Side-chain edits in a minibinder against immunity protein 42

The target is immunity protein 42 of a polymorphic toxin system from Pseudomonadota, or possibly one domain of it: MDFGDRTRFGITLELDANYGGPRLFGRFCYWMEGNVVGNYDDVTSLADLVVNMKYIIGDRGKRLCPALLDMPPAEAFRIISEALDGTSDEILQYVAEGFMPARFDICIPVDVFDCWRIFLVEGTREARLFFFNLDVSQLSTMTLAAGEADEVFGAAYSHLDNLYESVVVGVQGSASDAKI

The starting design is a minibinder of 93 residues: PDWFEMARNGGPETRKFLRRVKAILHFLQKLVERDPSKLPHFLRVLATLASFANEEELNANADAIRAYILEHFGAVMEEDEVEELNRILDGQA

In silico complex, binder last:
């Protein structure tokens, strides 16, 4: 199942035929500039992805920071990384006090993303994806339209949430029926 | 701690450990957004996690971390978030 545009920003996910119940074992990756980001060759829990995508959806409109878009991408990446690690307050020059830097982080903390660091920063007319491959120490960036990523997240989340409900409700319903 | 450099230079076990650290911190950051007065408690958990070198130390302290989080953040957590916290700390995230 594909969402968005693989040449820009997309999501591919597939429930495994042998998904093992409520964990919803399956496959998931991002697409960024025609590249797979994540590890689509390994099985992961789509149930864990549903939970984390809920938070990414909840951060819609909360990633606006034009100042981070106006600087060199490697500098913005470092500033966000150090804020997430708690090793620098430099980000406070560009965001309000009390701003939580996890709003920029769209790298889902599941096993298939262990080799990646992924940020999204929004402007009024555009957004920037940052995707860093830890294995080769390579930073890549891509410009998206404002709101483009949120539309892809929304579509993928709706599908995942429906899968979760159909399996969880179906399992609960089957257990009730079996007791008849 | 320079968790980014640890992840870049480390192997799969280090990256798994740091994934769990990230999951805990991201969970708490959303709670601090609901109640900014909780920031000192978030910083206490951050400092504790920063003192751990590996997943074994995290596992050995998971019950203490869970108890601390429930004590200081429990009032701002929804019911499904209590289940999520338990999954994260039990190593299922």
């Amino acid at each position: 199942m594909d969402f968005g545009d693989r040449t820009r920003f997309g999501i591919t996910l597939e429930l495994d035929a042998n998904y093992g119940g409520p964990r919803l074992f399956g496959r998931f990756c991002y697409w960024m500039e025609g590249n797979v980001v994540g590890n689509y060759d390994d099985v992961t829990s789509l149930a864990d992805l549903v939970v984390n995508m809920k938070y990414i959806i909840g951060d819609r409109g909360k990633r606006l920071c034009p100042a981070l878009l106006d600087m060199p991408p490697a500098e913005a990446f470092r500033i966000i990384s150090e804020a997430l690690d708690g090793t620098s307050d430099e980000i406070l020059q560009y965001v309000a006090e009390g701003f939580m830097p996890a709003r920029f982080d769209i790298c889902i903390p599941v096993d298939v993303f262990d080799c990646w660091r992924i940020f999204l920063v929004e402007g009024t007319r555009e957004a920037r994806l940052f995707f860093f491959n830890l294995d080769v120490s390579q930073l890549s960036t891509m410009t998206l339209a404002a709101g483009e990523a949120d539309e892809v997240f929304g579509a993928a989340y709706s599908h995942l949430d429906n899968l979760y409900e159909s399996v969880v409700v179906g399992v609960q319903g089957s257990a009730s029926d079996a007791k008849i | 701690p320079d968790w980014f450099e640890m992840a870049r230079n480390g192997g799969p076990e280090t990256r798994k450990f740091l994934r769990r650290v990230k999951a805990i911190l991201h969970f708490l950051q959303k709670l601090v957004e609901r109640d900014p007065s909780k920031l000192p408690h978030f910083l206490r958990v951050l400092a504790t996690l920063a003192s751990f070198a590996n997943e074994e130390e995290l596992n050995a302290n998971a019950d203490a971390i869970r108890a601390y989080i429930l004590e200081h953040f429990g009032a701002v957590m929804e019911e499904d978030e209590v289940e999520e916290l338990n999954r994260i700390l039990d190593g299922q995230a």

The site on the target mixes acidic residues, including Asp85, Asp105, Asp114 and Asp135, with nonpolar ones such as Phe77, Met100, Pro109, Phe132 and Leu134. The binder meets it mainly through helices 1 and 2. Every structure and outcome here is a computational prediction, and none comes from an assay. Each mutant is compared with the reference, the best design so far, beginning with the starting design.

1. Binder Arg19, in helix 2, lies against target Pro109, Val110 and Asp111 and forms a salt bridge with Asp114. True or false: with Arg19 to Phe, predicted binding falls below that of the reference? Prediction: true, and by a wide margin. The mutant cannot be placed reliably on the target, so its contacts are unknown. Losing the charge that pairs with Asp114 is a plausible cause. Arg19 stays.

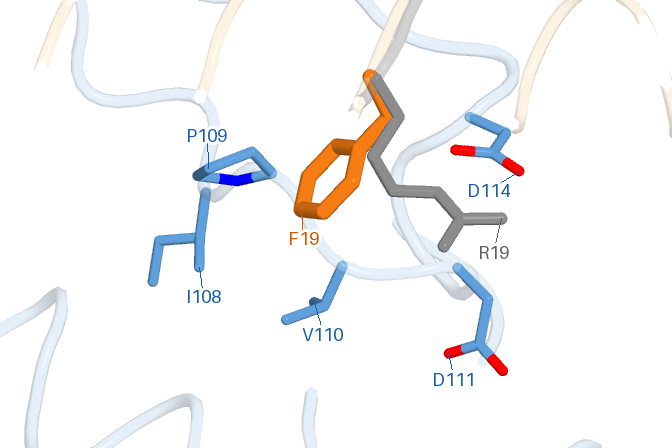
Arg19 to Phe, overlaid on the reference pose, with the old side chain gray, the new one orange, and target Ile108, Pro109, Val110, Asp111 and Asp114 blue. Only one of the repeated predictions is pictured each time, with dashes for its possible hydrogen bonds; the description keeps to bonds found in a majority of the models.

2. Binder Asp2, in the opening loop, sits close to target Asp85, another negative charge. Is the Asp2 to Ser version expected to be a better binder than the reference? Prediction: yes, it is the better binder. Ser2 only grazes Asp85, so the gain probably comes from relieving repulsion between two carboxylates. This mutant becomes the reference.

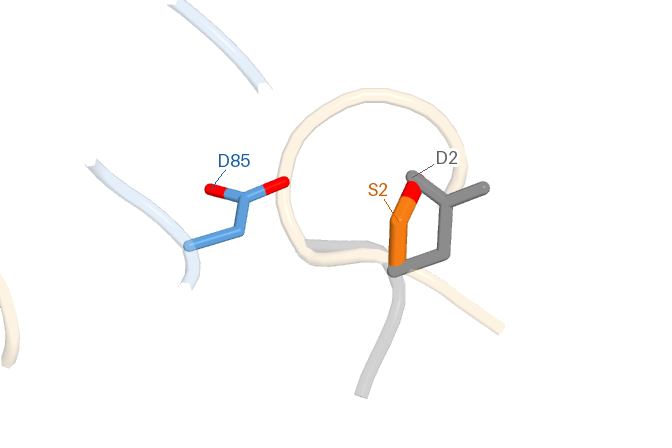
Asp2 to Ser, with target Asp85.

3. Binder Arg15, in helix 2, rests on target Asp114 and forms a salt bridge with Asp135. What is your verdict on Arg15 to Met: a help, a hindrance, or neither? Prediction: a large hindrance. Met15 still touches Asp114 but has no charge to offer Asp135, which likely explains the drop. Other contacts go too, including the backbone hydrogen bond from binder Trp3 to target Asp85. Arg15 is kept.

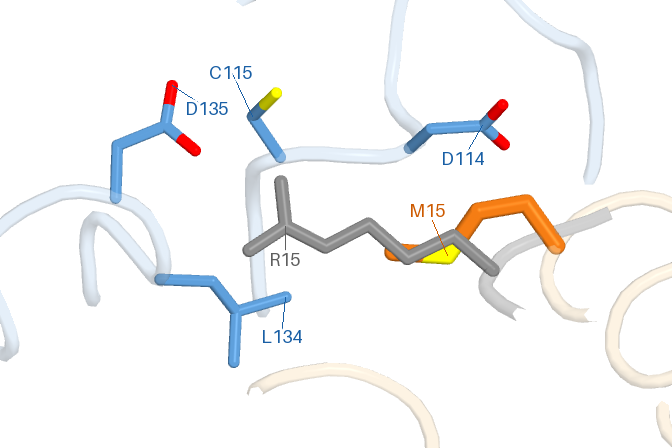
Arg15 to Met, with target Asp114, Cys115, Leu134 and Asp135.

4. Binder Glu33, in helix 2, contacts target Met100 and makes a salt bridge with Arg103, but also lies near the like charge of Asp59. Is Glu33 to Lys an upgrade? Prediction: no, a steep downgrade. No trustworthy bound arrangement emerges. Lysine might suit Asp59, but reversing the charge presumably turns attraction to Arg103 into repulsion. Glu33 stays.

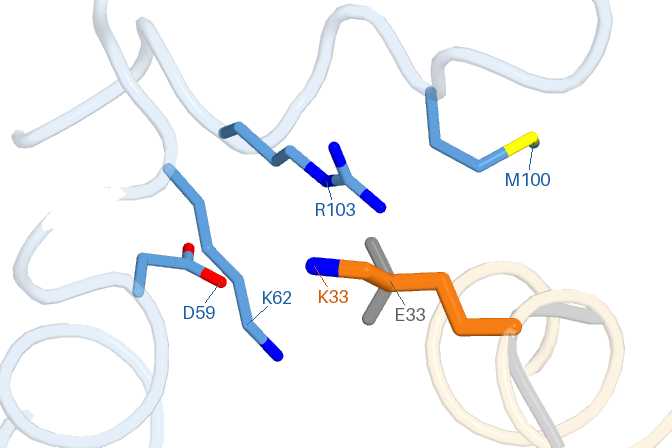
Glu33 to Lys, overlaid on the reference pose, with target Asp59, Lys62, Met100 and Arg103.

5. Binder Leu46, in helix 3, just brushes target Leu84, Asp85 and Gly86. True or false: with Leu46 to Arg, the design is expected to bind less well than the reference? Prediction: false; it binds better now. Arg46 settles against Gly86, while binder Arg19 loses some packing against target Asp114. A long, positive side chain may suit the surroundings of Asp85, although no new salt bridge appears. The reference now carries Ser2 and Arg46.

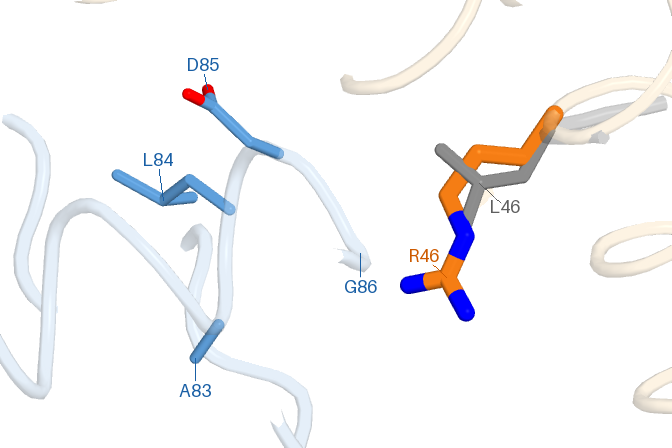
Leu46 to Arg, with target Ala83, Leu84, Asp85 and Gly86.

6. Binder Ser2 makes only glancing contact with target Asp85 and Thr87. Does Ser2 to Ala give a better predicted binder? Prediction: no, the two are on par. Alanine skims the same residues. This suggests that the serine hydroxyl matters little and that the earlier gain comes from removing a negative charge. Ser2 remains.

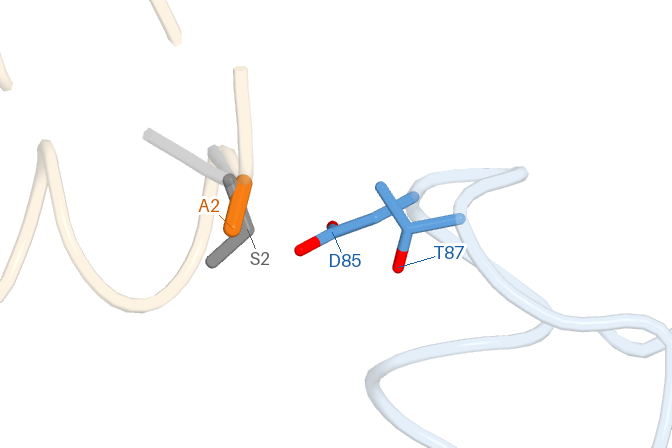
Ser2 to Ala, with target Asp85 and Thr87.

7. Binder Arg19 still lies along target Pro109 through Asp111 and pairs with Asp114. Would you call Arg19 to Tyr a help, a hindrance, or neither? Prediction: a serious hindrance. Tyr19 contacts the same residues and forms a hydrogen bond to the backbone of Asp111, but the salt bridge is gone. Packing and a neutral hydrogen bond apparently cannot replace it, and the edit is dropped.

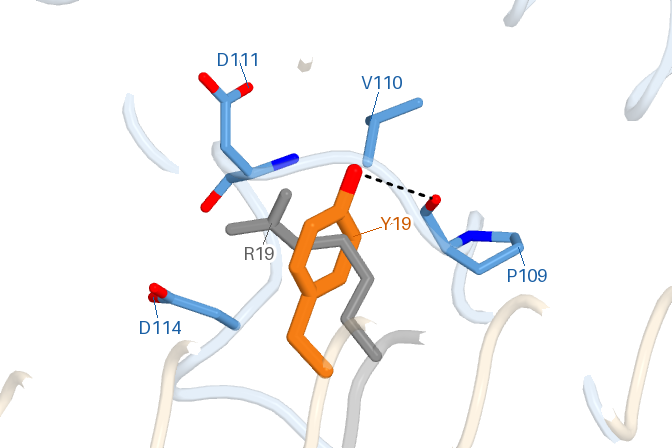
Arg19 to Tyr, with target Pro109, Val110, Asp111 and Asp114.

8. Binder Arg8, in helix 1, leans on target Phe132 and Leu134 and forms a hydrogen bond to Ser137. Is Arg8 to Leu an upgrade? Prediction: no, more of a sidegrade. Leucine keeps the nonpolar contacts and gives up the hydrogen bond, so that bond seems dispensable when the packing is preserved. The reference keeps Arg8.

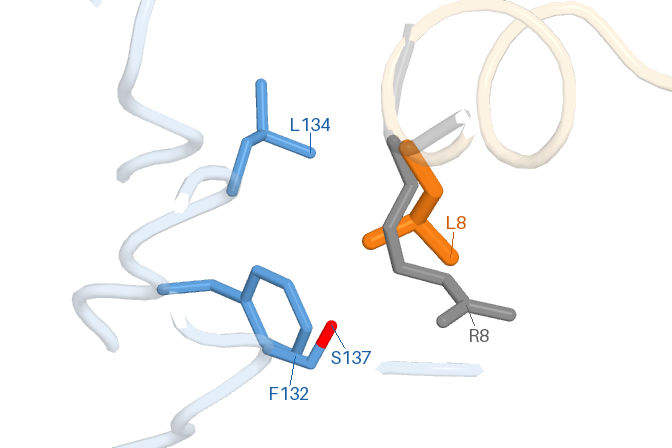
Arg8 to Leu, with target Phe132, Leu134 and Ser137.

9. Binder Phe4, in helix 1, nestles among target Phe77, Arg117, Phe132 and Leu134, with a backbone hydrogen bond to Asp85. True or false: Phe4 to Asn weakens predicted binding? Prediction: true, it binds less well. Asn4 scarcely reaches target Ser81, Asp85 and Arg117, and binder Trp3 loses its own backbone bond to Asp85. A small polar amide probably cannot cover this largely hydrophobic patch as the ring does. Phe4 stays.

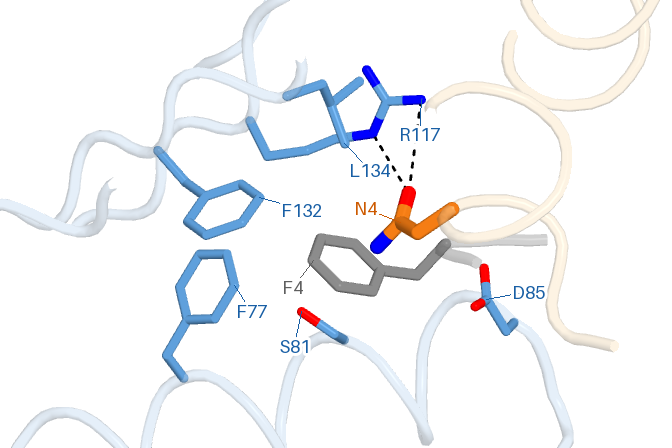
Phe4 to Asn, with target Phe77, Ser81, Asp85, Arg117, Phe132 and Leu134.

10. Binder Phe42, in helix 3, rests against target Met100. Is the Phe42 to Glu version expected to outdo the reference? Prediction: no, they are about level. Glu42 makes no lasting contact with the target, while binder Arg46 gains a hydrogen bond to the backbone of target Leu84. Either the ring contributes little or the new bond offsets its loss. Phe42 is retained.

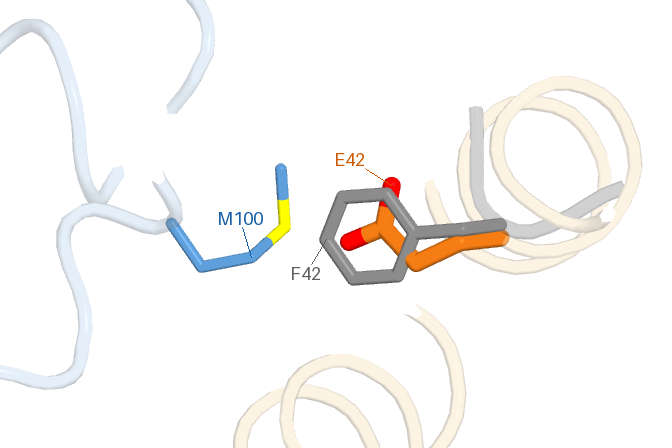
Phe42 to Glu, with target Met100.

11. Consider Arg19 to Phe again, now in a binder carrying Ser2 and Arg46. The arginine touches target Pro109, Val110 and Asp111 and bridges to Asp114. Is the edit a help, a hindrance, or neither? Prediction: a major hindrance. This time a pose is available, with Phe19 against Pro109 and Val110 alone. The ring seems to serve the nonpolar part of this loop while leaving its aspartates unsatisfied. The reference is unchanged.

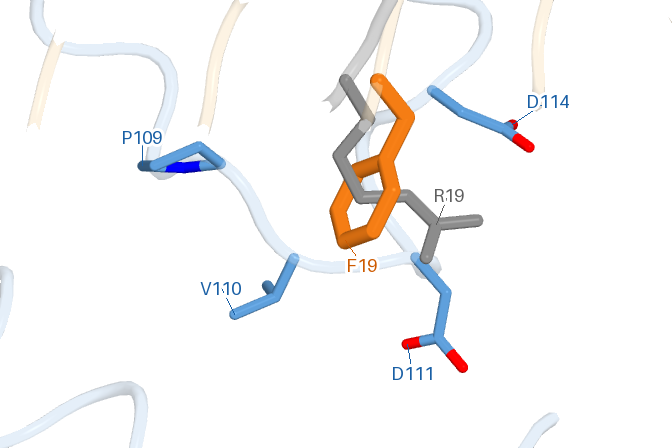
Arg19 to Phe, with target Pro109, Val110, Asp111 and Asp114.

12. Binder Ala93, at the end of the closing loop, lightly touches target Asp48 and Pro109. Is Ala93 to Ile an upgrade? Prediction: yes, an upgrade. Ile93 touches the same residues just as lightly. Elsewhere, binder Arg87 comes near the like charge of target Arg23, and binder Phe42 loses its packing against target Met100. These contacts do not explain the gain. Ile93 joins Ser2 and Arg46 in the reference.

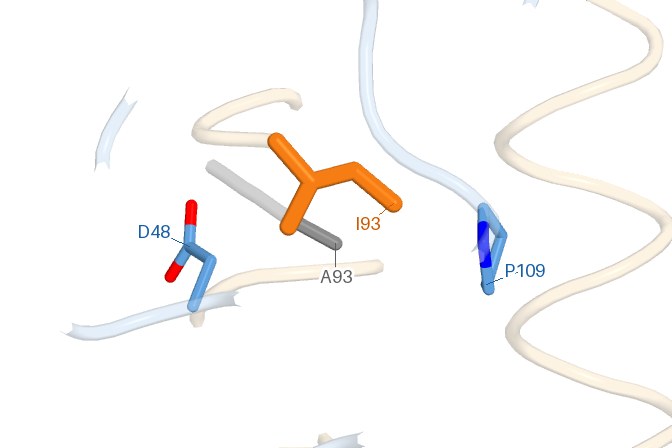
Ala93 to Ile, with target Asp48 and Pro109.

13. Binder Glu81, in helix 5, grazes target Tyr55. True or false: with Glu81 to Ile, modelled binding falls short of the reference? Prediction: false; it binds about as well. Ile81 presses against Tyr55, and binder Phe27 and Gln29 gain contacts. However, binder Ala7 and His26 lose some, including the hydrogen bond from His26 to target Asp105. The gains and losses may cancel, and Glu81 stays.

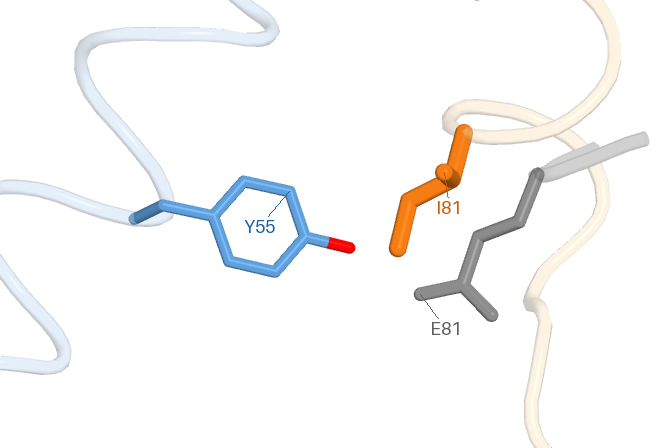
Glu81 to Ile, with target Tyr55.

14. Binder Asp80, also in helix 5, lies against Ile180 at the end of the target chain. Does Asp80 to Glu make a better predicted binder? Prediction: no, they are on par. The longer side chain keeps the charge but finds no stable partner, suggesting that the Ile180 contact is worth little. Asp80 remains.

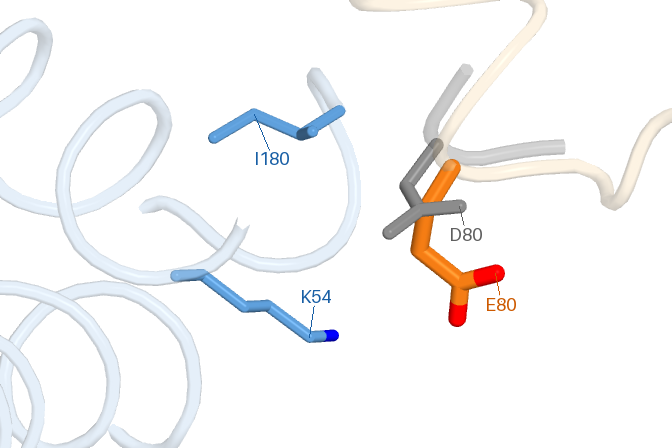
Asp80 to Glu, with target Lys54 and Ile180.

15. Take the same binder residue, still against target Ile180. How do you judge Asp80 to Phe: a help, a hindrance, or neither? Prediction: neither, really. The ring finds target Val51 and Lys54, yet brings no clear benefit. This position appears to tolerate very different chemistry, and the edit is not carried forward.

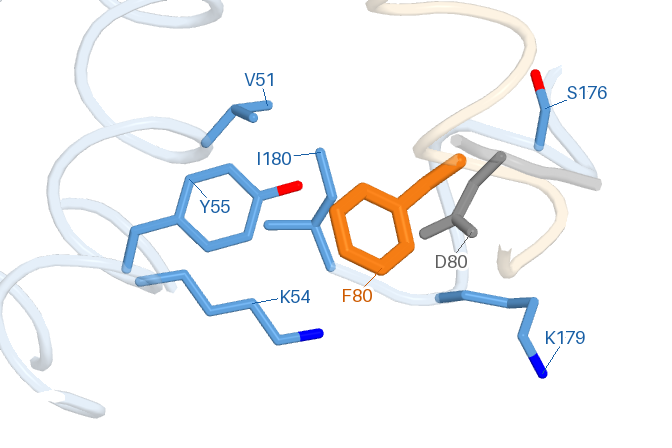
Asp80 to Phe, with target Val51, Lys54, Tyr55, Ser176, Lys179 and Ile180.

16. Return to binder Glu81 and its faint contact with target Tyr55. Is Glu81 to Gln an upgrade? Prediction: no, a sideways move. Glutamine has a similar shape without the charge, and its contact with Tyr55 is just as faint. Together with the isoleucine mutant, this implies that charge matters little here. The reference stands.

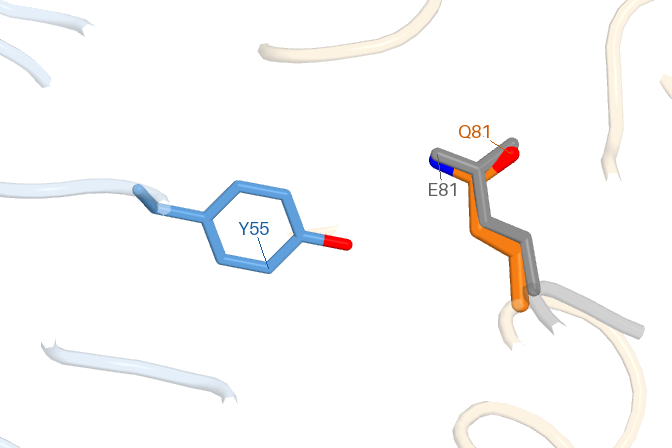
Glu81 to Gln, with target Tyr55.

17. Binder Arg19 retains its contacts with target Pro109, Val110 and Asp111 and its salt bridge with Asp114. True or false: Arg19 to Ile lowers predicted binding? Prediction: true, it binds less well. Ile19 meets Pro109, Val110 and Asp114 but cannot form an ion pair. The penalty is smaller than for the aromatic residues, though the reference differs. Every replacement lacks the positive charge, the likeliest shared cause. Arg19 is kept.

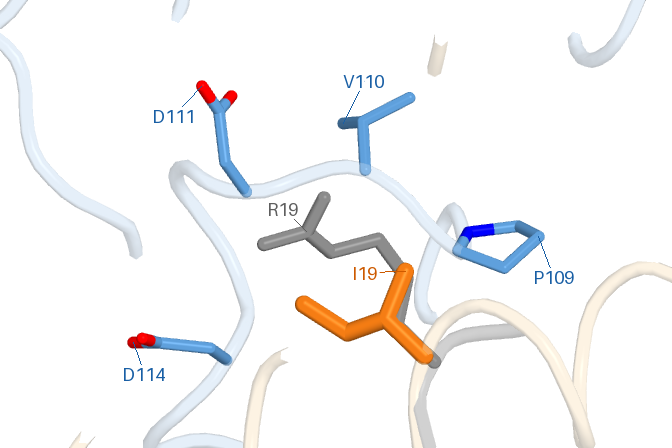
Arg19 to Ile, with target Pro109, Val110, Asp111 and Asp114.

18. Binder Leu39, in helix 3, only just reaches target Met100. Is the Leu39 to Ile version expected to bind better than the reference? Prediction: no, they are evenly matched. Ile39 is equally marginal to Met100, so moving the branch of the side chain probably changes little that the target encounters. Leu39 stays.

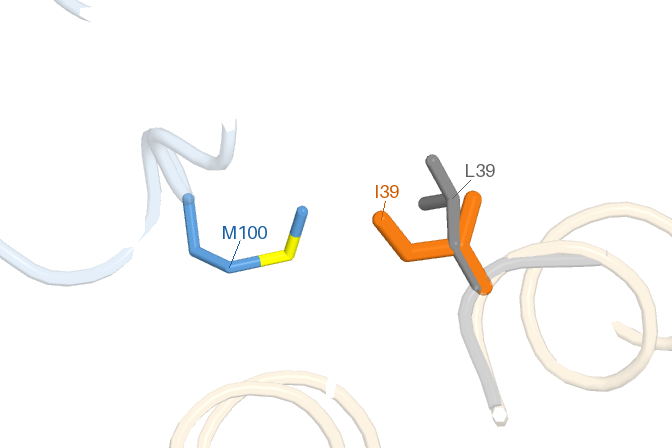
Leu39 to Ile, with target Met100.

The best design of the series combines Asp2 to Ser, Leu46 to Arg and Ala93 to Ile. It is predicted to bind far better than the starting design, with a confidently modelled interface.

Its sequence is: PSWFEMARNGGPETRKFLRRVKAILHFLQKLVERDPSKLPHFLRVRATLASFANEEELNANADAIRAYILEHFGAVMEEDEVEELNRILDGQI

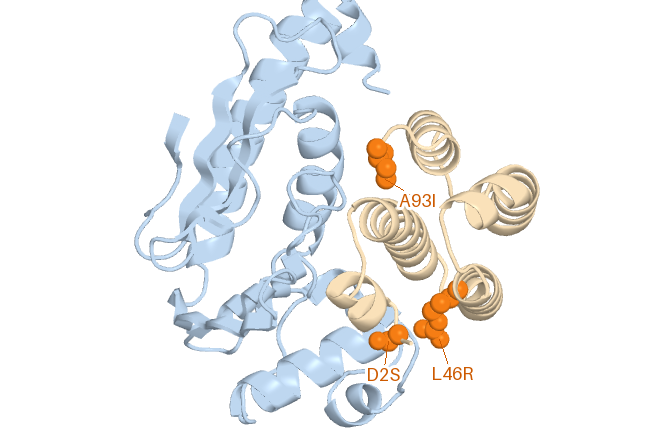
The whole final complex, with the target pale blue, the binder pale orange, and the side chains that differ from the start as orange spheres.

So what does this target want from a binder? The predictions favor matched charges along helix 2: binder Arg15 opposite target Asp135, binder Arg19 opposite target Asp114, and binder Glu33 opposite target Arg103. In helix 1 they favor a large hydrophobic side chain at position 4, here phenylalanine, against target Phe77, Phe132 and Leu134. At binder position 8, either arginine or leucine supplies the neighbouring packing.

Around that core, the predictions prefer a small neutral residue at binder position 2, near target Asp85, and arginine over leucine at position 46, beside target Gly86. They also prefer isoleucine to alanine at position 93, for reasons that remain unclear. Binder positions 39, 42, 80 and 81 accept the edits tried without clear gain, even where new contacts form. To preserve predicted binding, avoid an acid at position 2, a small polar residue at 4, uncharged replacements at 15 or 19, and a reversed charge at 33.